# A minibinder against an MD-2-related lipid-recognition protein

The starting design is a 71-residue, three-helix minibinder that lies across strands and an adjoining loop of its target, an MD-2-related lipid-recognition domain-containing protein from Protacanthopterygii. Every structure and binding effect described here is computed rather than measured.

Target sequence: MPHRSLFVVLAILAHKPQSGLVQEVQWPIHTLCNMDKLQIAYRSCDHSQDIGISIDLCPATLSPLKINVNLRVSLLLRQSTDELYLSAKLILEGGVAFQLDEPLCQPDFPRFTFCSRKKGELIVFDTPLKLDKLKYLPEHLNVHTVIVNQNGYHIACFNITIIKR

Starting design: GMPSLEVLKEFVEKGKALLKETAGDQPEEMVEKREQLQDAIDEVESTPLDSDETRLNLLIMVVASIAVIEA

Co-folded model of the target and the binder:
């Protein structure tokens, strides 16, 4: 019985290299509004978690656009929020049009319920948005937002896309 | 507070500069977009800015109005 030939065949098959393509995990795109002439969606760009963003209903009219909604944001803290800094970029099809940088939390002046929180806490933040008298919006708008704590750690990262037809 | 008055005023000044740059004969659609920006600036300048919600809503209105002109 040539059982040595079976070992050679098994050894040859075991030596075939497997090439693996390592891909970064992308979070799913979440729809906030999907109306005939208005689409709003977001996607987390944080390496460690998806983020919860919701609105209670889409805008009722588009001419003029009247927004009266409650925005809810939720996320798990991977580090503390003794200090938080917001960086938001408004991106049009021609590139970055605007950048907004704002401190959200400072050690001596906690302004929001999500300030001075600890690693492991679940943050849920609700805020009203009331906008009226906007007749015109860009047809394609992306808002890229990063929130960084006192250690330079990215507490949150997300992209919001707004398409108006 | 958030947004700071300084940030809101910075974007109001950008809006005013854009209105100067686009002054003159313009298509009707651009005239209407410029009116939207002017109205947003006027609202910032005529509204008490003492709440975070008010400043945020006004900042969004100014920024969106600038963005639609530059698009």

Binder helix 1 meets a target strand, with S4 hydrogen bonding to target E102, V7 against target L100 and F11 against target F98. On helix 2, E32, K33 and Q36 gather around target loop residue Y136. Helix 3 lays I60, M61, A64 and V68 along the target's L131 to P138 loop, while its N57 hydrogen bonds to the backbone of target K130.

## Along helix 3

The mutant A67->N has lower predicted affinity than the starting design. Near the end of helix 3, alanine rests against target L92; with asparagine, no reliable pose emerges. A larger, polar amide probably fits poorly beside this leucine.

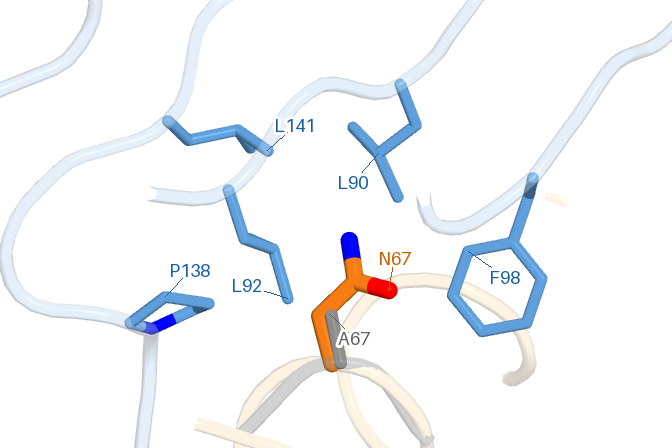
A67->N overlaid on the earlier pose near target L90, L92 and F98, with the old side chain gray, the new one orange and target residues blue. Here and below, any dashes link polar atoms that lie close in one sampled model; some don't hold up in repeat predictions, and the text doesn't count them.

With D52->V, the modelled interaction gets much weaker. The aspartate, early in helix 3, only grazes target F112, and the valine mutant cannot be placed with confidence. So slight a contact does not explain so large a loss.

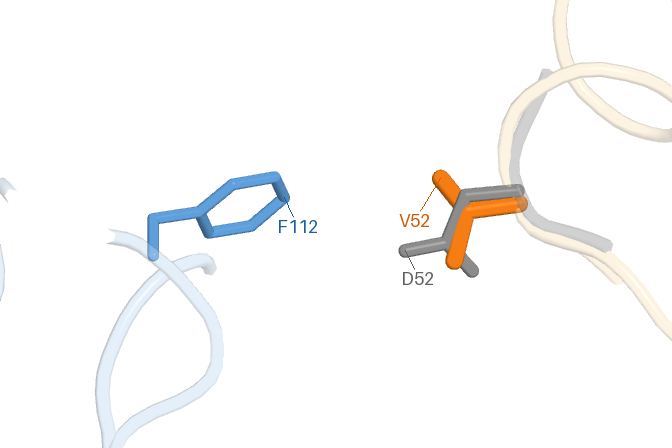
D52->V overlaid on the earlier pose, beside target F112.

Predicted binding is reduced by N57->L. Asparagine both touches target K130 and hydrogen bonds to its backbone. Leucine is similar in size but cannot make that bond, which may be why the mutant has no dependable pose.

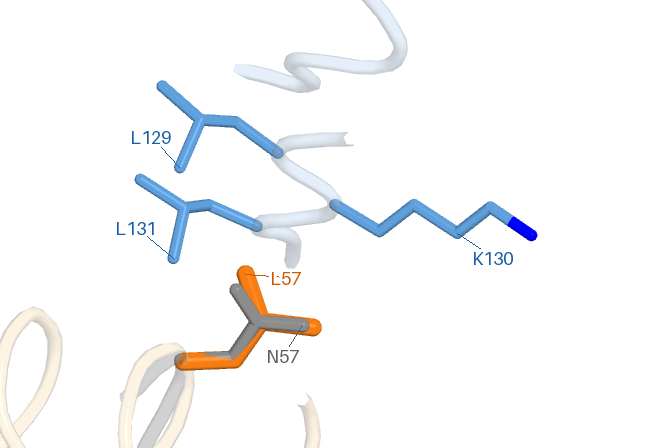
N57->L overlaid on the earlier pose, with target L129, K130 and L131.

## The binder's N-terminus and the target's K130 to Y136 stretch

P3->H lowers predicted affinity. Proline, in the loop before helix 1, brushes target E102, whereas histidine finds no lasting partner and the binder sits differently. Proline restricts the backbone, so the effect may involve loop shape as well as side-chain bulk.

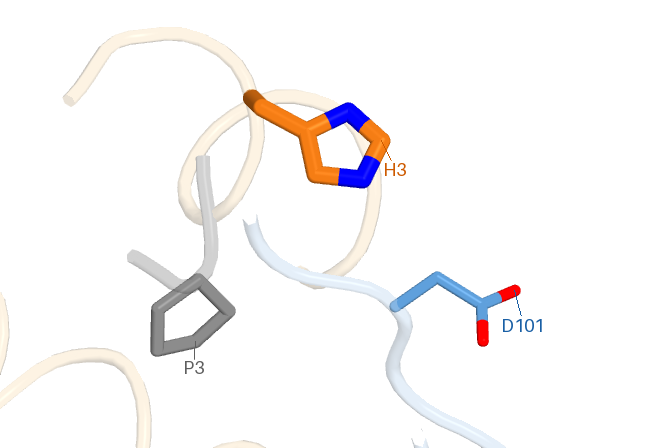
P3->H near target D101, with the old binder overlaid on the new pose.

On helix 2, Q36->I greatly reduces predicted binding. Glutamine lies against target L134 and Y136 and hydrogen bonds to the backbone of target K135 and Y136. Isoleucine has no polar group to offer that backbone, a likely reason the pose becomes uncertain.

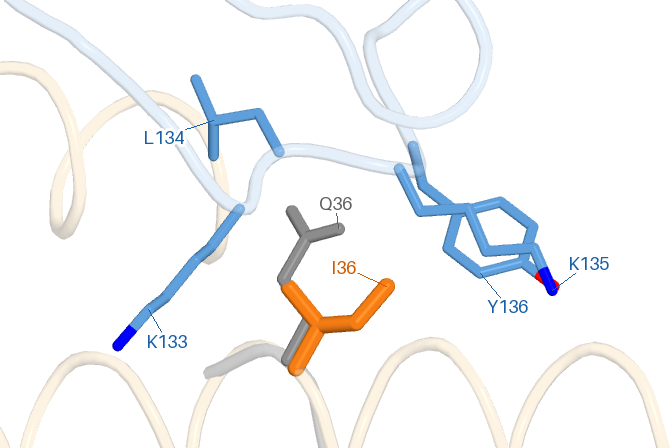
Q36->I overlaid on the earlier pose, with target K133 through Y136.

E32->D leaves predicted binding essentially unchanged. The shorter acid on helix 2 keeps both the hydrogen bond and the packing with target Y136, suggesting that either length serves. Binder E43 gains a salt bridge to target K133 without a net benefit, and the swap is not kept.

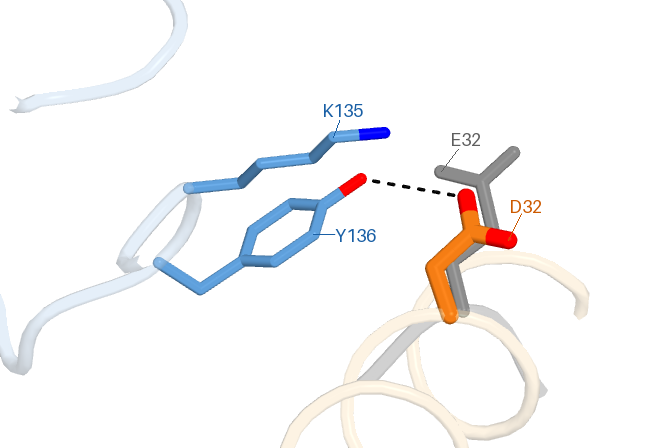
E32->D beside target K135 and Y136.

Predicted affinity is far lower with N57->Y, on helix 3. The hydrogen bond from asparagine to the target K130 backbone gives way to a complex with no trustworthy pose. Tyrosine can hydrogen bond, but its hydroxyl presumably sits too far out to replace the amide.

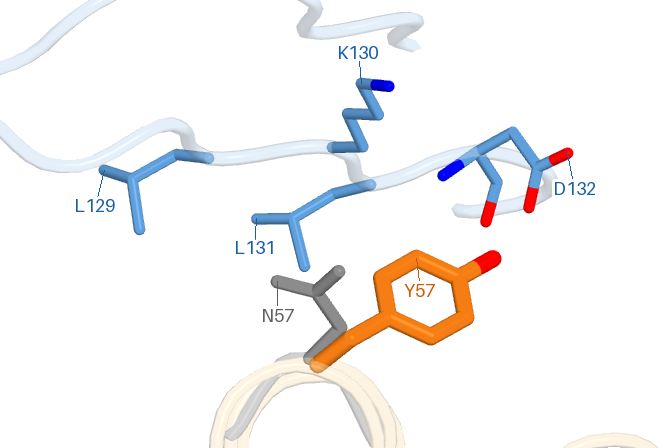
N57->Y overlaid on the earlier pose, with target L129 through D132.

With K33->I, the modelled interaction gets stronger, and this mutant becomes the current lead. Lysine on helix 2 leans on target Y136, yet isoleucine makes no consistent target contact. Elsewhere, binder P3 gains packing with target P103 and Q106, and binder E43 with target K133. Binder M2 leaves target L104 and F112, and binder S4 loses its backbone hydrogen bond to target E102. These scattered changes give no clear reason for the gain.

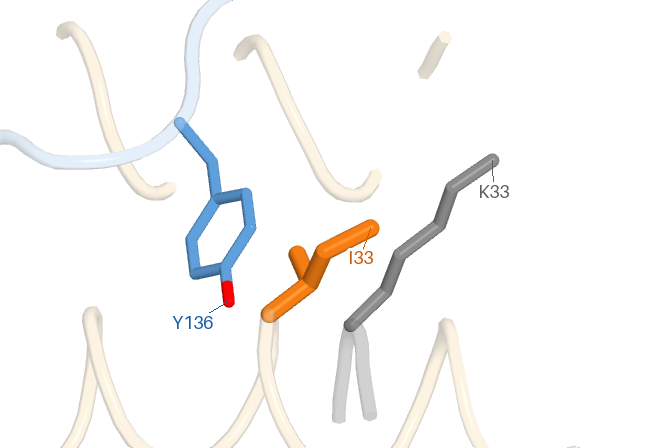
K33->I beside target Y136.

## Helix 1 and the target's F98 to E102 strand

Made on the current lead, V7->H reduces predicted binding. Valine here touches target D101; histidine hydrogen bonds to that residue's backbone and to target E102, which it also lies against. Binder K14 reaches target F98, while binder P3 loses target Q106. The new bonds may not repay the cost of fitting a larger, polar ring into the interface.

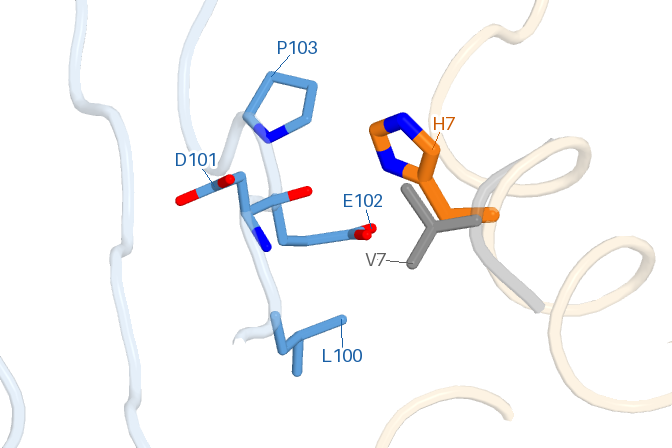
V7->H with target L100, D101, E102 and P103.

P3->T gives much higher predicted affinity, making P3->T/K33->I the current lead. Proline rests on target P103 and Q106, while threonine only skims target L100, D101 and E102 in a shifted pose. Binder M2 now forms a backbone-to-backbone hydrogen bond with target D101, and binder S4 meets target L100 and regains its backbone bond to target E102. Packing is lost between binder F11 and L59 and target L100, and between binder D52 and target R111.

Threonine plausibly lets the N-terminus align with the target strand. Removing proline may not suffice, since histidine lowers predicted affinity in the starting design.

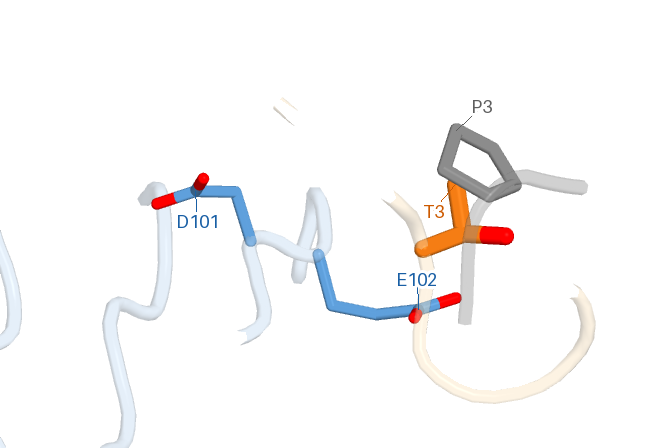
P3->T near target D101 and E102, with the old binder overlaid on the new pose.

## Across the strand and loop contacts

The modelled interaction gets much weaker with N57->T. In the current lead, this helix 3 asparagine hydrogen bonds to the backbone of target P128 and K130 and lies against target L129 and K130. Threonine instead meets target K133 and L134, and the shifted binder loses the contacts of its E32 and I33 with target Y136. The shorter side chain probably cannot reproduce the bonds that hold the helix in register.

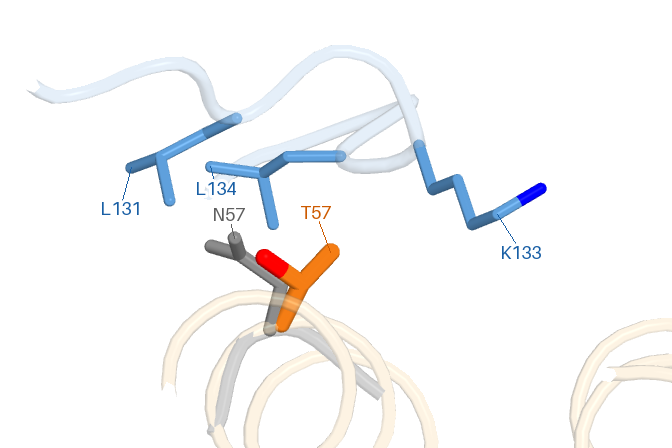
N57->T with target L131, K133 and L134, the old binder overlaid on the new pose.

V7->F sharply lowers predicted affinity. Valine on helix 1 now contacts target F98, and phenylalanine spreads over target F98, Q99 and L100. Among other changes, binder R55 loses its salt bridge to target E102 and binder E43 its packing with target K133. Together with the histidine mutant, this suggests that a ring here disturbs the surrounding fit.

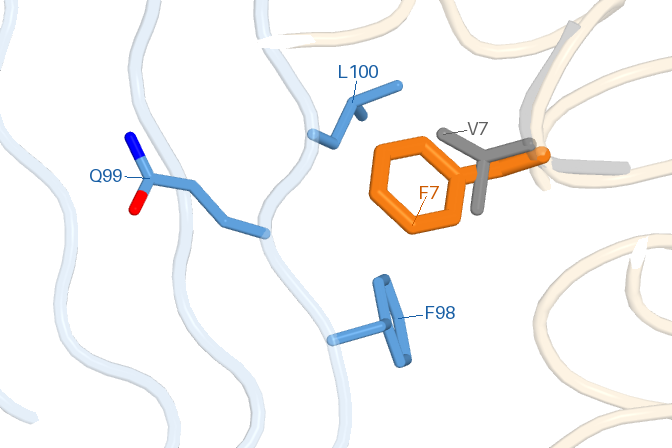
V7->F against target F98, Q99 and L100.

Predicted binding is greatly reduced by Q36->N. Glutamine reaches from helix 2 to target K133, L134 and Y136 and bonds to the loop backbone; the asparagine mutant has no reliable placement. The amide survives but is one carbon closer to the helix, so reach appears to matter as well as polarity.

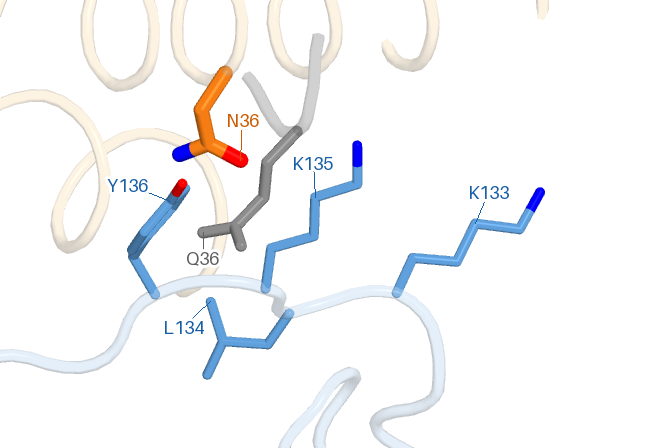
Q36->N overlaid on the earlier pose, with target K133 through Y136.

For F11->I, predicted affinity is lower. The helix 1 phenylalanine meets target F98, whereas isoleucine holds no stable contact, and binder S4 also slips off target L100. The smaller, branched side chain likely cannot replace the contact between the two rings.

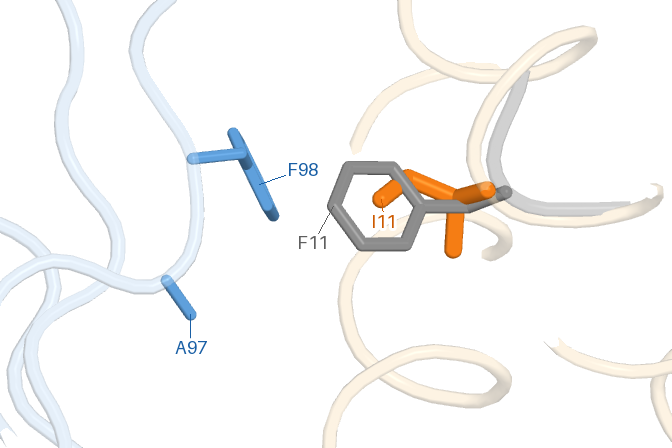
F11->I near target A97 and F98.

## Around target E102 and P128

On the current lead, D52->V improves predicted binding and is carried forward. In this pose the helix 3 aspartate forms a salt bridge with target R111 but also sits near the negative charge of target E102. Valine gives up the bridge and rests against that glutamate, so relief of repulsion may outweigh the loss. The same swap is strongly unfavorable in the starting design, which suggests that its value depends on how the binder sits.

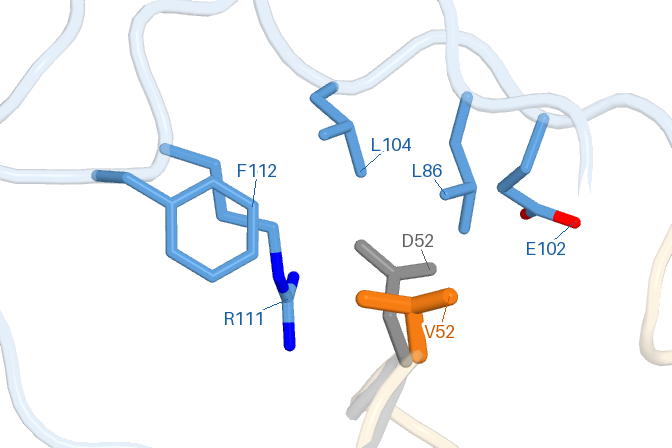
D52->V among target L86, E102, L104, R111 and F112.

S4->I makes the modelled interaction weaker. At the start of helix 1, both residues touch target L100 and keep a backbone hydrogen bond to target E102, but isoleucine replaces serine's side-chain bond to that glutamate with packing. Binder V52 also loses target E102, and binder L56 loses target F98. A small hydroxyl seems better suited beside this carboxylate.

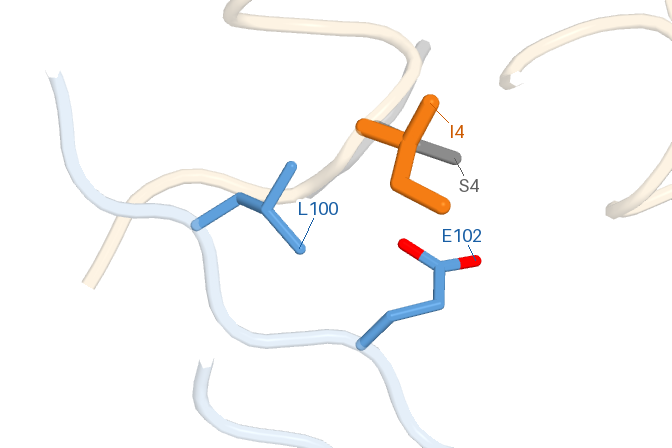
S4->I beside target L100 and E102.

With N57->W, predicted affinity is lower. Tryptophan keeps contact with target L129 but forfeits the hydrogen bonds to the backbone of target P128 and K130. New packing elsewhere, including binder V63 against target L92, apparently does not compensate. The penalty is milder than with tyrosine or threonine, though on different leads, so size alone does not explain this position.

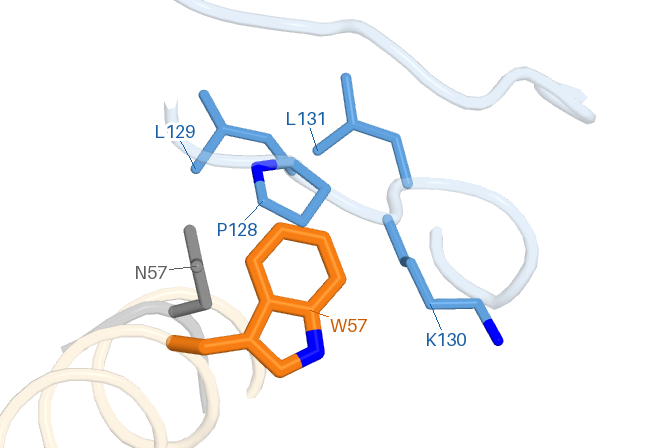
N57->W with target P128, L129, K130 and L131.

## The whole interface

The best design overall is P3->T/K33->I/D52->V, with much higher predicted affinity than the start and a confidently modelled interface.

Final sequence: GMTSLEVLKEFVEKGKALLKETAGDQPEEMVEIREQLQDAIDEVESTPLDSVETRLNLLIMVVASIAVIEA

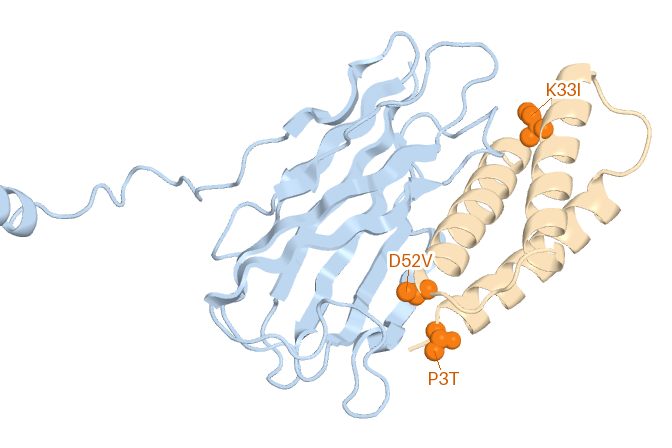
The final complex, with the target pale blue, the binder pale orange and the side chains from P3->T/K33->I/D52->V as orange spheres.

The predictions favor a binder that meets the target's backbone with amides of matching reach: glutamine at binder position 36 for target K135 and Y136, and asparagine at 57 for target P128 and K130. Every replacement tried at either position reduces predicted binding. Along the target's F98 to E102 strand, they favor threonine at binder position 3, a small hydroxyl at 4, compact valine at 7 and an aromatic ring at 11.

Binder L56, L59, I60, M61, V63, A64 and V68 form a nonpolar face over target F98, L131, L134 and their neighbors, although no mutant tests them. Binder position 32 accepts either acid, position 33 does better with isoleucine than lysine, and valine at 52 is favored only in the design already carrying T3 and I33. In the binder, the predictions argue against histidine at 3, a bulky nonpolar group at 4, rings at 7 and a polar amide in place of alanine at 67.